The starting design was an 86-residue minibinder that laid two helices against a helix and neighbouring loops of its target, an SRPBCC family protein.

Target sequence: MPSIRTSIRIPAPPARVWQELADISTHVEWMADAVAIRFTTDQQEGVGTTFECDTKVGPLRLVDVMEVTSWEDERRMGVRHVGLVTGTGEFTLTPAGADGGLTDLTWTESLVFPWYLGGPLGARVATPVLRRIWEGNLRRFARRI

Starting design: PSLRQRFDAVMAIFSPEDTSLADALEALNDALDAMEEDDPLYEATDERGSYVMDKLKGVYGEFVKFIAKPMELEAELKARGGSPDN

Backbone model:
């Protein structure tokens, strides 16, 4: 299962970074590939939250369906992809700097591409594109802090 | 369609040039990750990455037109508990 790992060091402590990251409804504001997010549960935080994200990468459009599977305040948020693309995704916050006043934010995605999205070959072509897009997303997220 | 037919369809869309561009973009991503933001080559390297990325996005656009769109609908119907083909 191919995985994509992107990260950025943010000049703010994990609590401040988490305050912004934990509001899933705002992810469309910094994720260039996210057009819209719709929650399918009443809850919008914590394990069991489910949502759909209309995703656009160039001319490719799909709906990414996700369920939150882990939620540790100021530490991590994990999801399972349960739609056409399956796999797992996770944000991890790690304190950094001498006094923990910085945060290393890591975004890892392990995605399974079905054959009609190109399978392993499609994943090989898509991986560097997604890595670059998601690095840009993290830079935009950092500017919001 | 058989696994061989599915594989052949994917291979017909993704040429050797497309996989070479993917390798080049990953190398550019690695180079950018290793650069300090004030490296004199950073901006040129980033611009090259954008160019290669745009080419690869075009490849997926052609794929969507011919292959992924019909299969996306079929998979959606299956996820709702129905099976359009089986």

The binder's first helix presented D23 to target R124, and E26, N29, D30 and D33 to target R131. Its second helix met target R132 through D46 and S50, then ran along a hydrophobic surface, placing Y60 against target G122 and V125, and M71 against target W115 and Y116. All structures described here, and all gains, losses and unchanged outcomes, were computed rather than measured.

The first variant, S50K+A68I, lowered predicted affinity, leaving the starting design as the current lead. Binder S50 had hydrogen-bonded to target R132, while A68 had only grazed target Y116 and L117. A lysine beside that arginine could have been repelled, but the variant could not be placed reliably on the target, and neither mutation was tested alone.

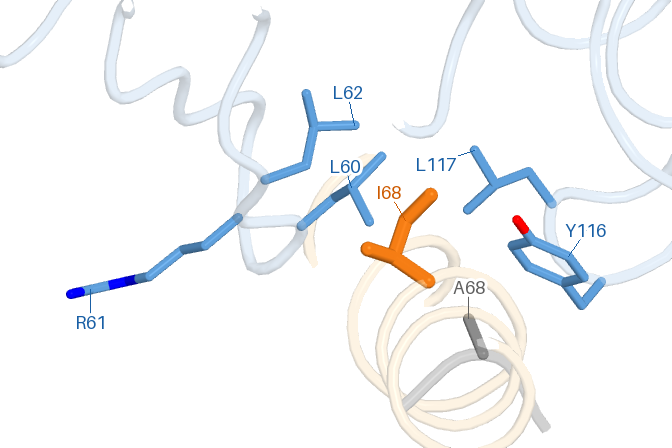
A68I overlaid on the earlier pose near target L60, Y116 and L117, with the old side chain gray, the new one orange and target residues blue. The close-ups each come from a single predicted structure, whose polar contacts are dashed; the description keeps to bonds found in a majority of the models.

With K57L+P70Y, predicted affinity rose sharply. In the second helix, K57 had made little contact and P70 no lasting contact, whereas L57 rested on target P59 and V129, and Y70 on target W115. The binder also shifted its pose. Both new side chains plausibly covered hydrophobic surface, and removing proline may have steadied the helix, although their contributions could not be separated. This variant became the current lead.

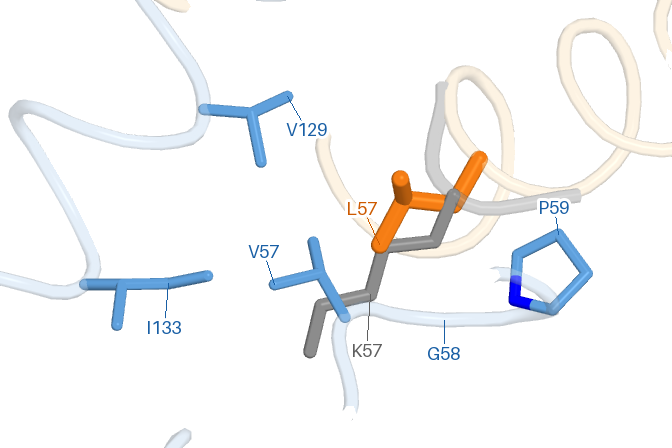
K57L beside target V57, G58, P59, V129 and I133.

N29Q+P40D+G61A was predicted to diminish binding greatly and was set aside. Binder N29, in the first helix, had formed hydrogen bonds with target P128 and R131. P40 lay in a loop without stable target contact, and G61 just brushed target P59. No dependable pose emerged for the variant, so disruption of the N29 bonds remained only a possible cause.

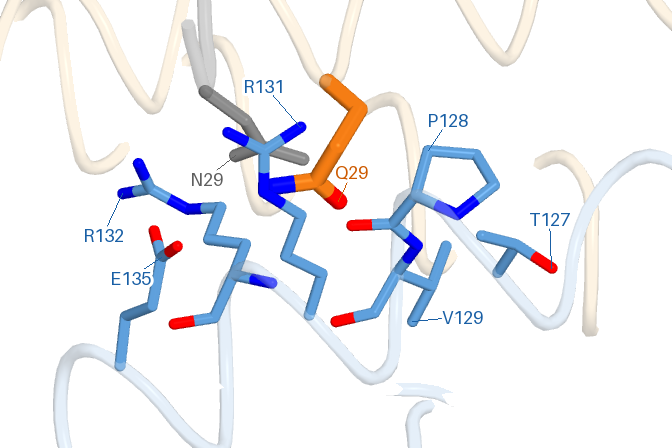
N29Q overlaid on the earlier pose, near target P128, R131 and R132.

Computed binding went up with G49A+G61A+F63M, and all three second-helix mutations entered the current lead. A49 lay against target R132, which glycine had hardly reached. A61 stayed at the margin of target P59 and L60, and M63 kept the phenylalanine's contact with target L121. Alanine favors helices more than glycine does, so a firmer helix may have helped alongside the added packing, but no single mutation could be credited.

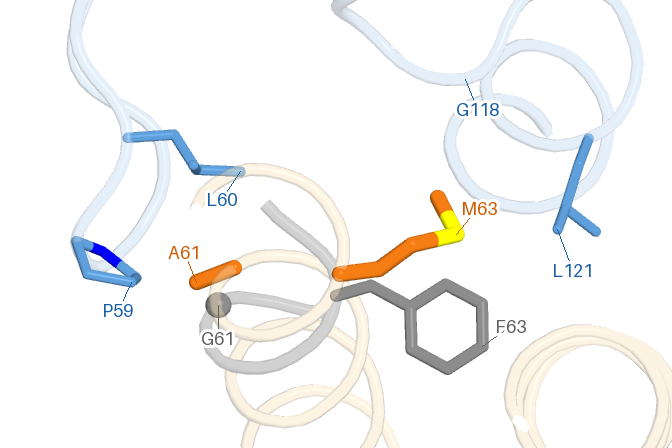
F63M and G61A with target P59, L60, G118 and L121.

I67P caused a steep fall in predicted affinity and was not retained. Both isoleucine and proline contacted target W115 and Y116, so lost partners did not explain the result. The likelier cause lay in the binder's second helix, since proline lacks the amide hydrogen needed for helical hydrogen bonding and tends to bend the backbone.

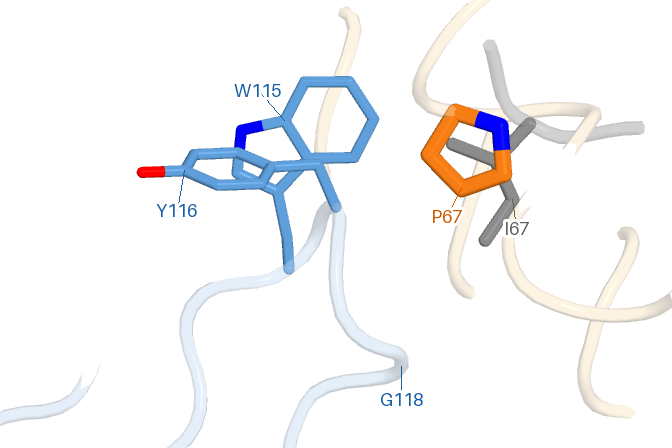
I67P next to target W115, Y116 and G118.

Predicted affinity increased with D18V, which joined the current lead. The aspartate, in the first helix, had pressed against target L121 and V125, while valine only skimmed them. The benefit therefore seemed to come from removing a charge from a hydrophobic patch, where a carboxylate would shed water without finding a polar partner.

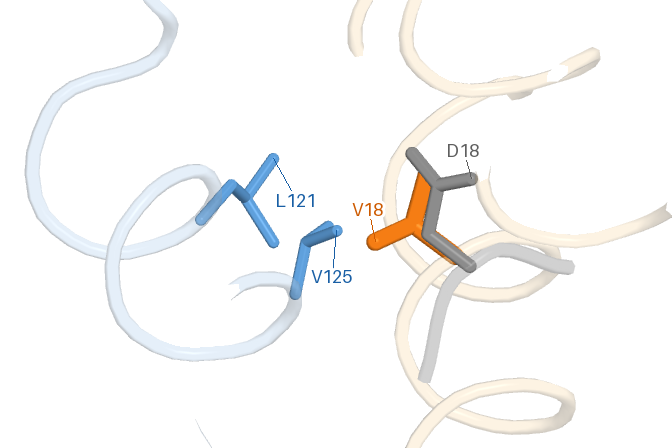
D18V alongside target L121 and V125.

For D30E+Y60F, computed binding went down, and the current lead stood. Binder F60 preserved the tyrosine's packing against target L60, L117, G122 and V125 but, lacking the hydroxyl, lost its hydrogen bond to the target L117 backbone. E30 gave up the aspartate's salt bridge to target R131, and binder E26 lost its bridge as well. Either set of polar losses could have contributed.

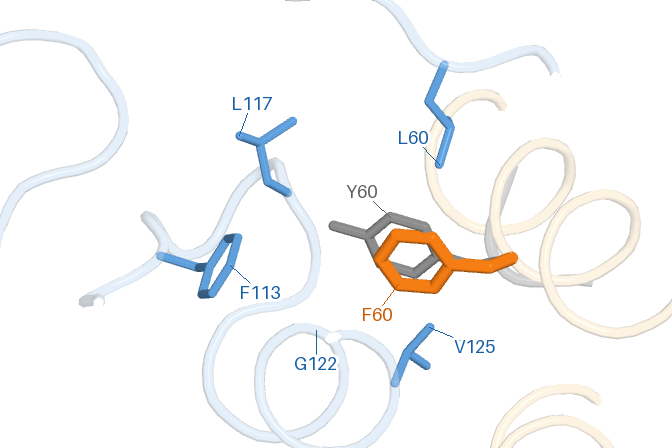
Y60F among target L60, F113, L117, G122 and V125.

L56F decreased predicted affinity and was dropped. In the second helix, leucine had touched target V125, and phenylalanine reached both V125 and V129. However, binder L57 lost contact with target V129, and binder Y60 with target G122. The larger ring apparently gained its reach at the expense of its neighbours' fit.

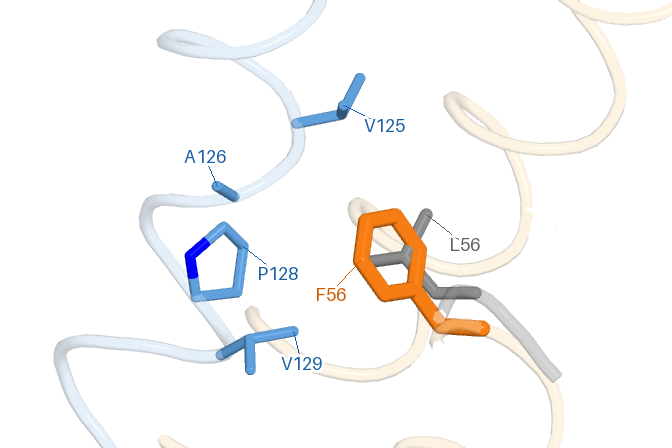
L56F facing target V125, A126, P128 and V129.

V64L left predicted affinity essentially unchanged, so valine stayed. Either side chain sat against target L117 from the second helix, suggesting that this site had room for a slightly larger aliphatic group but little to offer it.

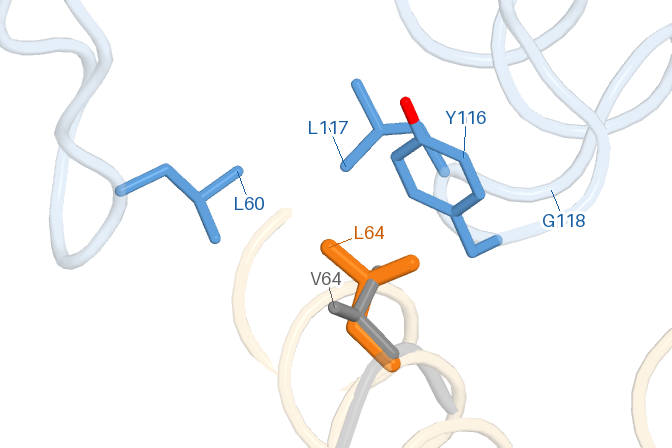
V64L near target L60, Y116, L117 and G118.

Computed binding also held level with N29L, which was not adopted. Leucine could not reproduce the asparagine's hydrogen bond to the target P128 backbone, but it lay against target P128, R131 and R132, and its own backbone still bonded to R131. Broader packing may have offset both the missing bond and the loss of binder E26's salt bridge.

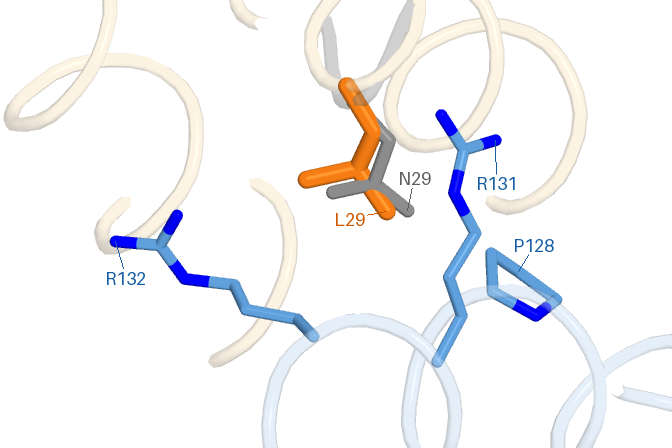
N29L with target P128, R131 and R132.

N29E+D30E made no appreciable difference to predicted affinity, and the current lead was kept. Binder E29 touched target P128 and formed a salt bridge with target R131, while position 30 let go of that arginine. Binder E26 switched from target R131 to R124. The acidic face of the first helix thus seemed able to redistribute its pairings at little cost.

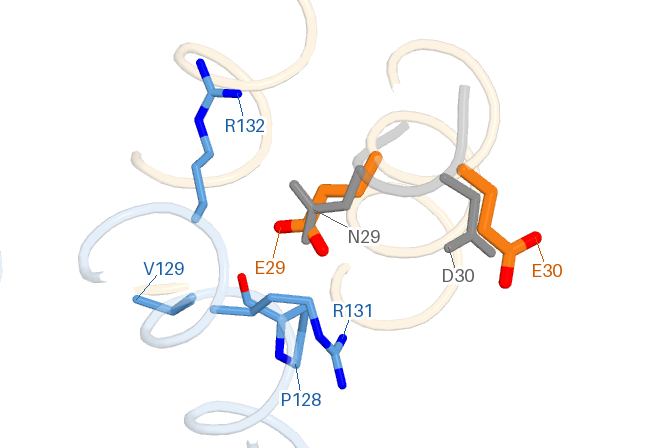
N29E and D30E near target P128, V129, R131 and R132.

Predicted affinity fell markedly with A49Q+Y60I, and neither mutation was kept. Binder Q49 still contacted target R132. I60 retained target L60 and V125 but lost L117 and G122, including the backbone hydrogen bond, and binder E26 and N29 lost contacts with target R131. A short, branched side chain probably could not span the tyrosine's site, although glutamine may have shared responsibility.

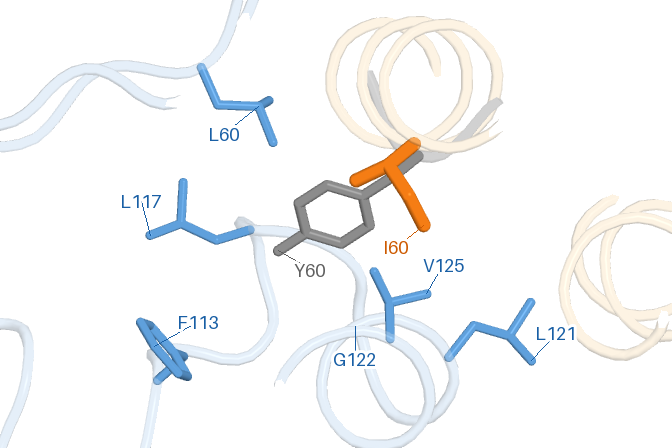
Y60I among target L60, L117, L121, G122 and V125.

E26D+S50D was neutral for computed binding and was not carried forward. Binder D26 paired with target R124, where glutamate had engaged target P128 and R131. At binder position 50, a salt bridge to target R132 replaced the serine's hydrogen bond. Each position still had an arginine partner, which may explain the even result.

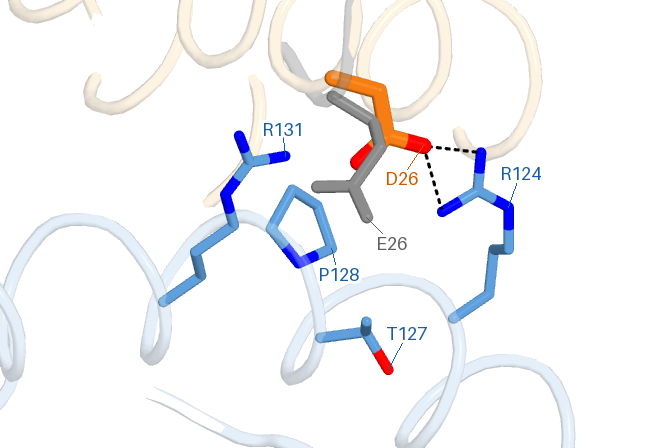
E26D beside target R124, T127, P128 and R131.

With M71W, predicted affinity stayed about the same, and methionine remained. Both residues lay against target W115 and Y116 from the far part of the second helix. The indole found no new partner, so methionine presumably covered this aromatic patch well enough.

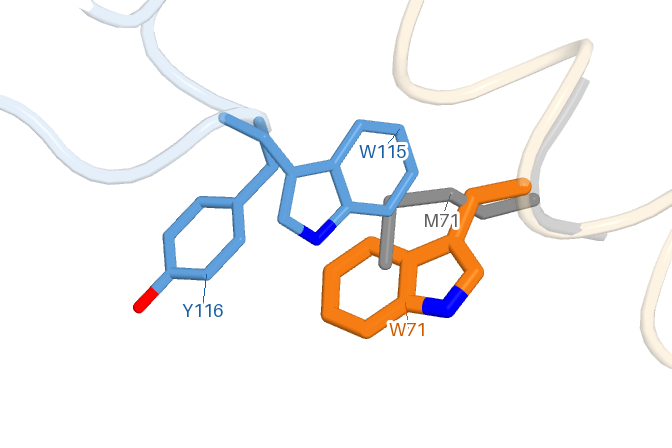
M71W next to target W115 and Y116.

L25V+D46W+Y60I was predicted to diminish binding severely and was discarded. Binder V25 kept target P128 but no longer reached V129. W46 spread over target R132, E135, G136 and R139, giving up the aspartate's salt bridge and hydrogen bond to R132, while binder I60 touched only target V125. The recurrence of Y60I in a large decline pointed to the tyrosine's importance, though the other losses could also have mattered.

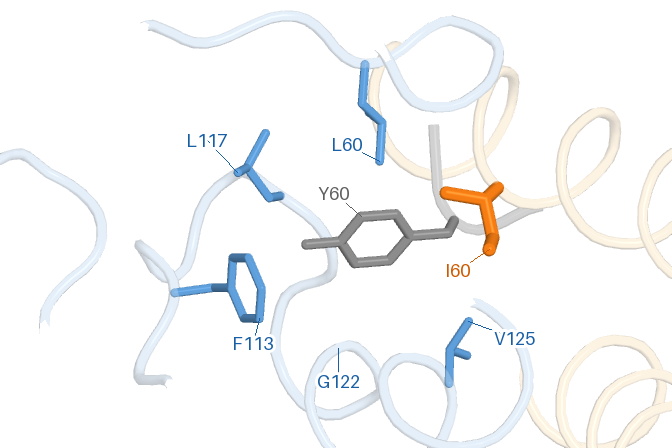
Y60I with target L60, F113, L117, G122 and V125.

D30G had little effect on computed binding, and the current lead was unchanged. The salt bridges from binder positions 30 and 26 to target R131 both disappeared, suggesting that they were dispensable, perhaps because binder D33 also served that arginine. Since D30E+Y60F had lost the same bridges, the missing tyrosine hydroxyl became the likelier explanation for that earlier decrease.

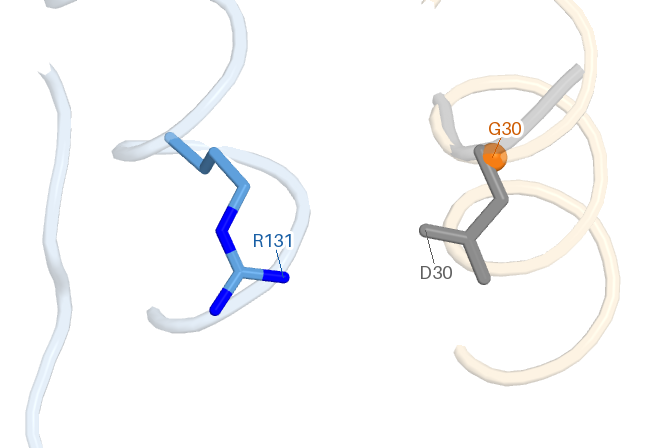
D30G near target R131.

The best design overall carried D18V+G49A+K57L+G61A+F63M+P70Y, and its predicted affinity was far above that of the start.

Final design: PSLRQRFDAVMAIFSPEVTSLADALEALNDALDAMEEDDPLYEATDERASYVMDKLLGVYAEMVKFIAKYMELEAELKARGGSPDN

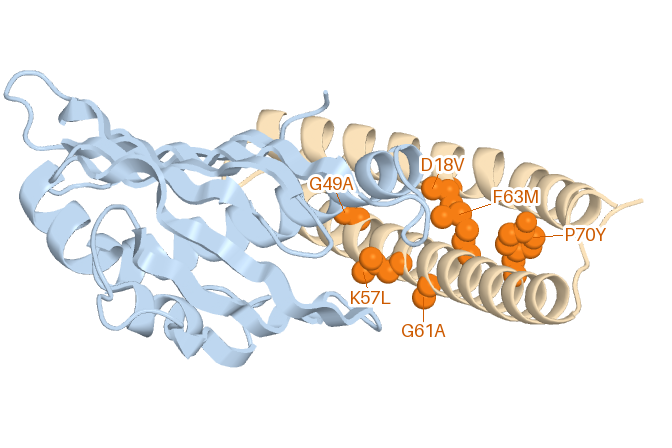
The whole final complex, with the target pale blue, the binder pale orange and side chains that differ from the start as orange spheres.

Taken together, the predictions favored a hydrophobic binder face running from target V129 and V125 to the loop bearing W115, Y116 and L117. Binder L25, M53, L56, L57, M63, V64, I67 and M71 supplied medium-sized nonpolar side chains, and Y70 added a ring against target W115. Binder position 60 appeared best served by tyrosine, which combined broad packing with a hydrogen bond to the target backbone. Position 18 did better with valine than aspartate, and alanines at 49 and 61 accompanied a predicted gain.

Beside that face, the favored designs met target R124 and R131 with acidic residues on the first helix, and target R132 with D46 and a serine or aspartate at 50. Binder positions 26, 29 and 30 tolerated several substitutions, while extra bulk at 64 or 71 brought no benefit. The predictions argued directly against proline at 67 and phenylalanine at 56 and, from combined mutations only, against replacing Y60 or placing lysine opposite target R132.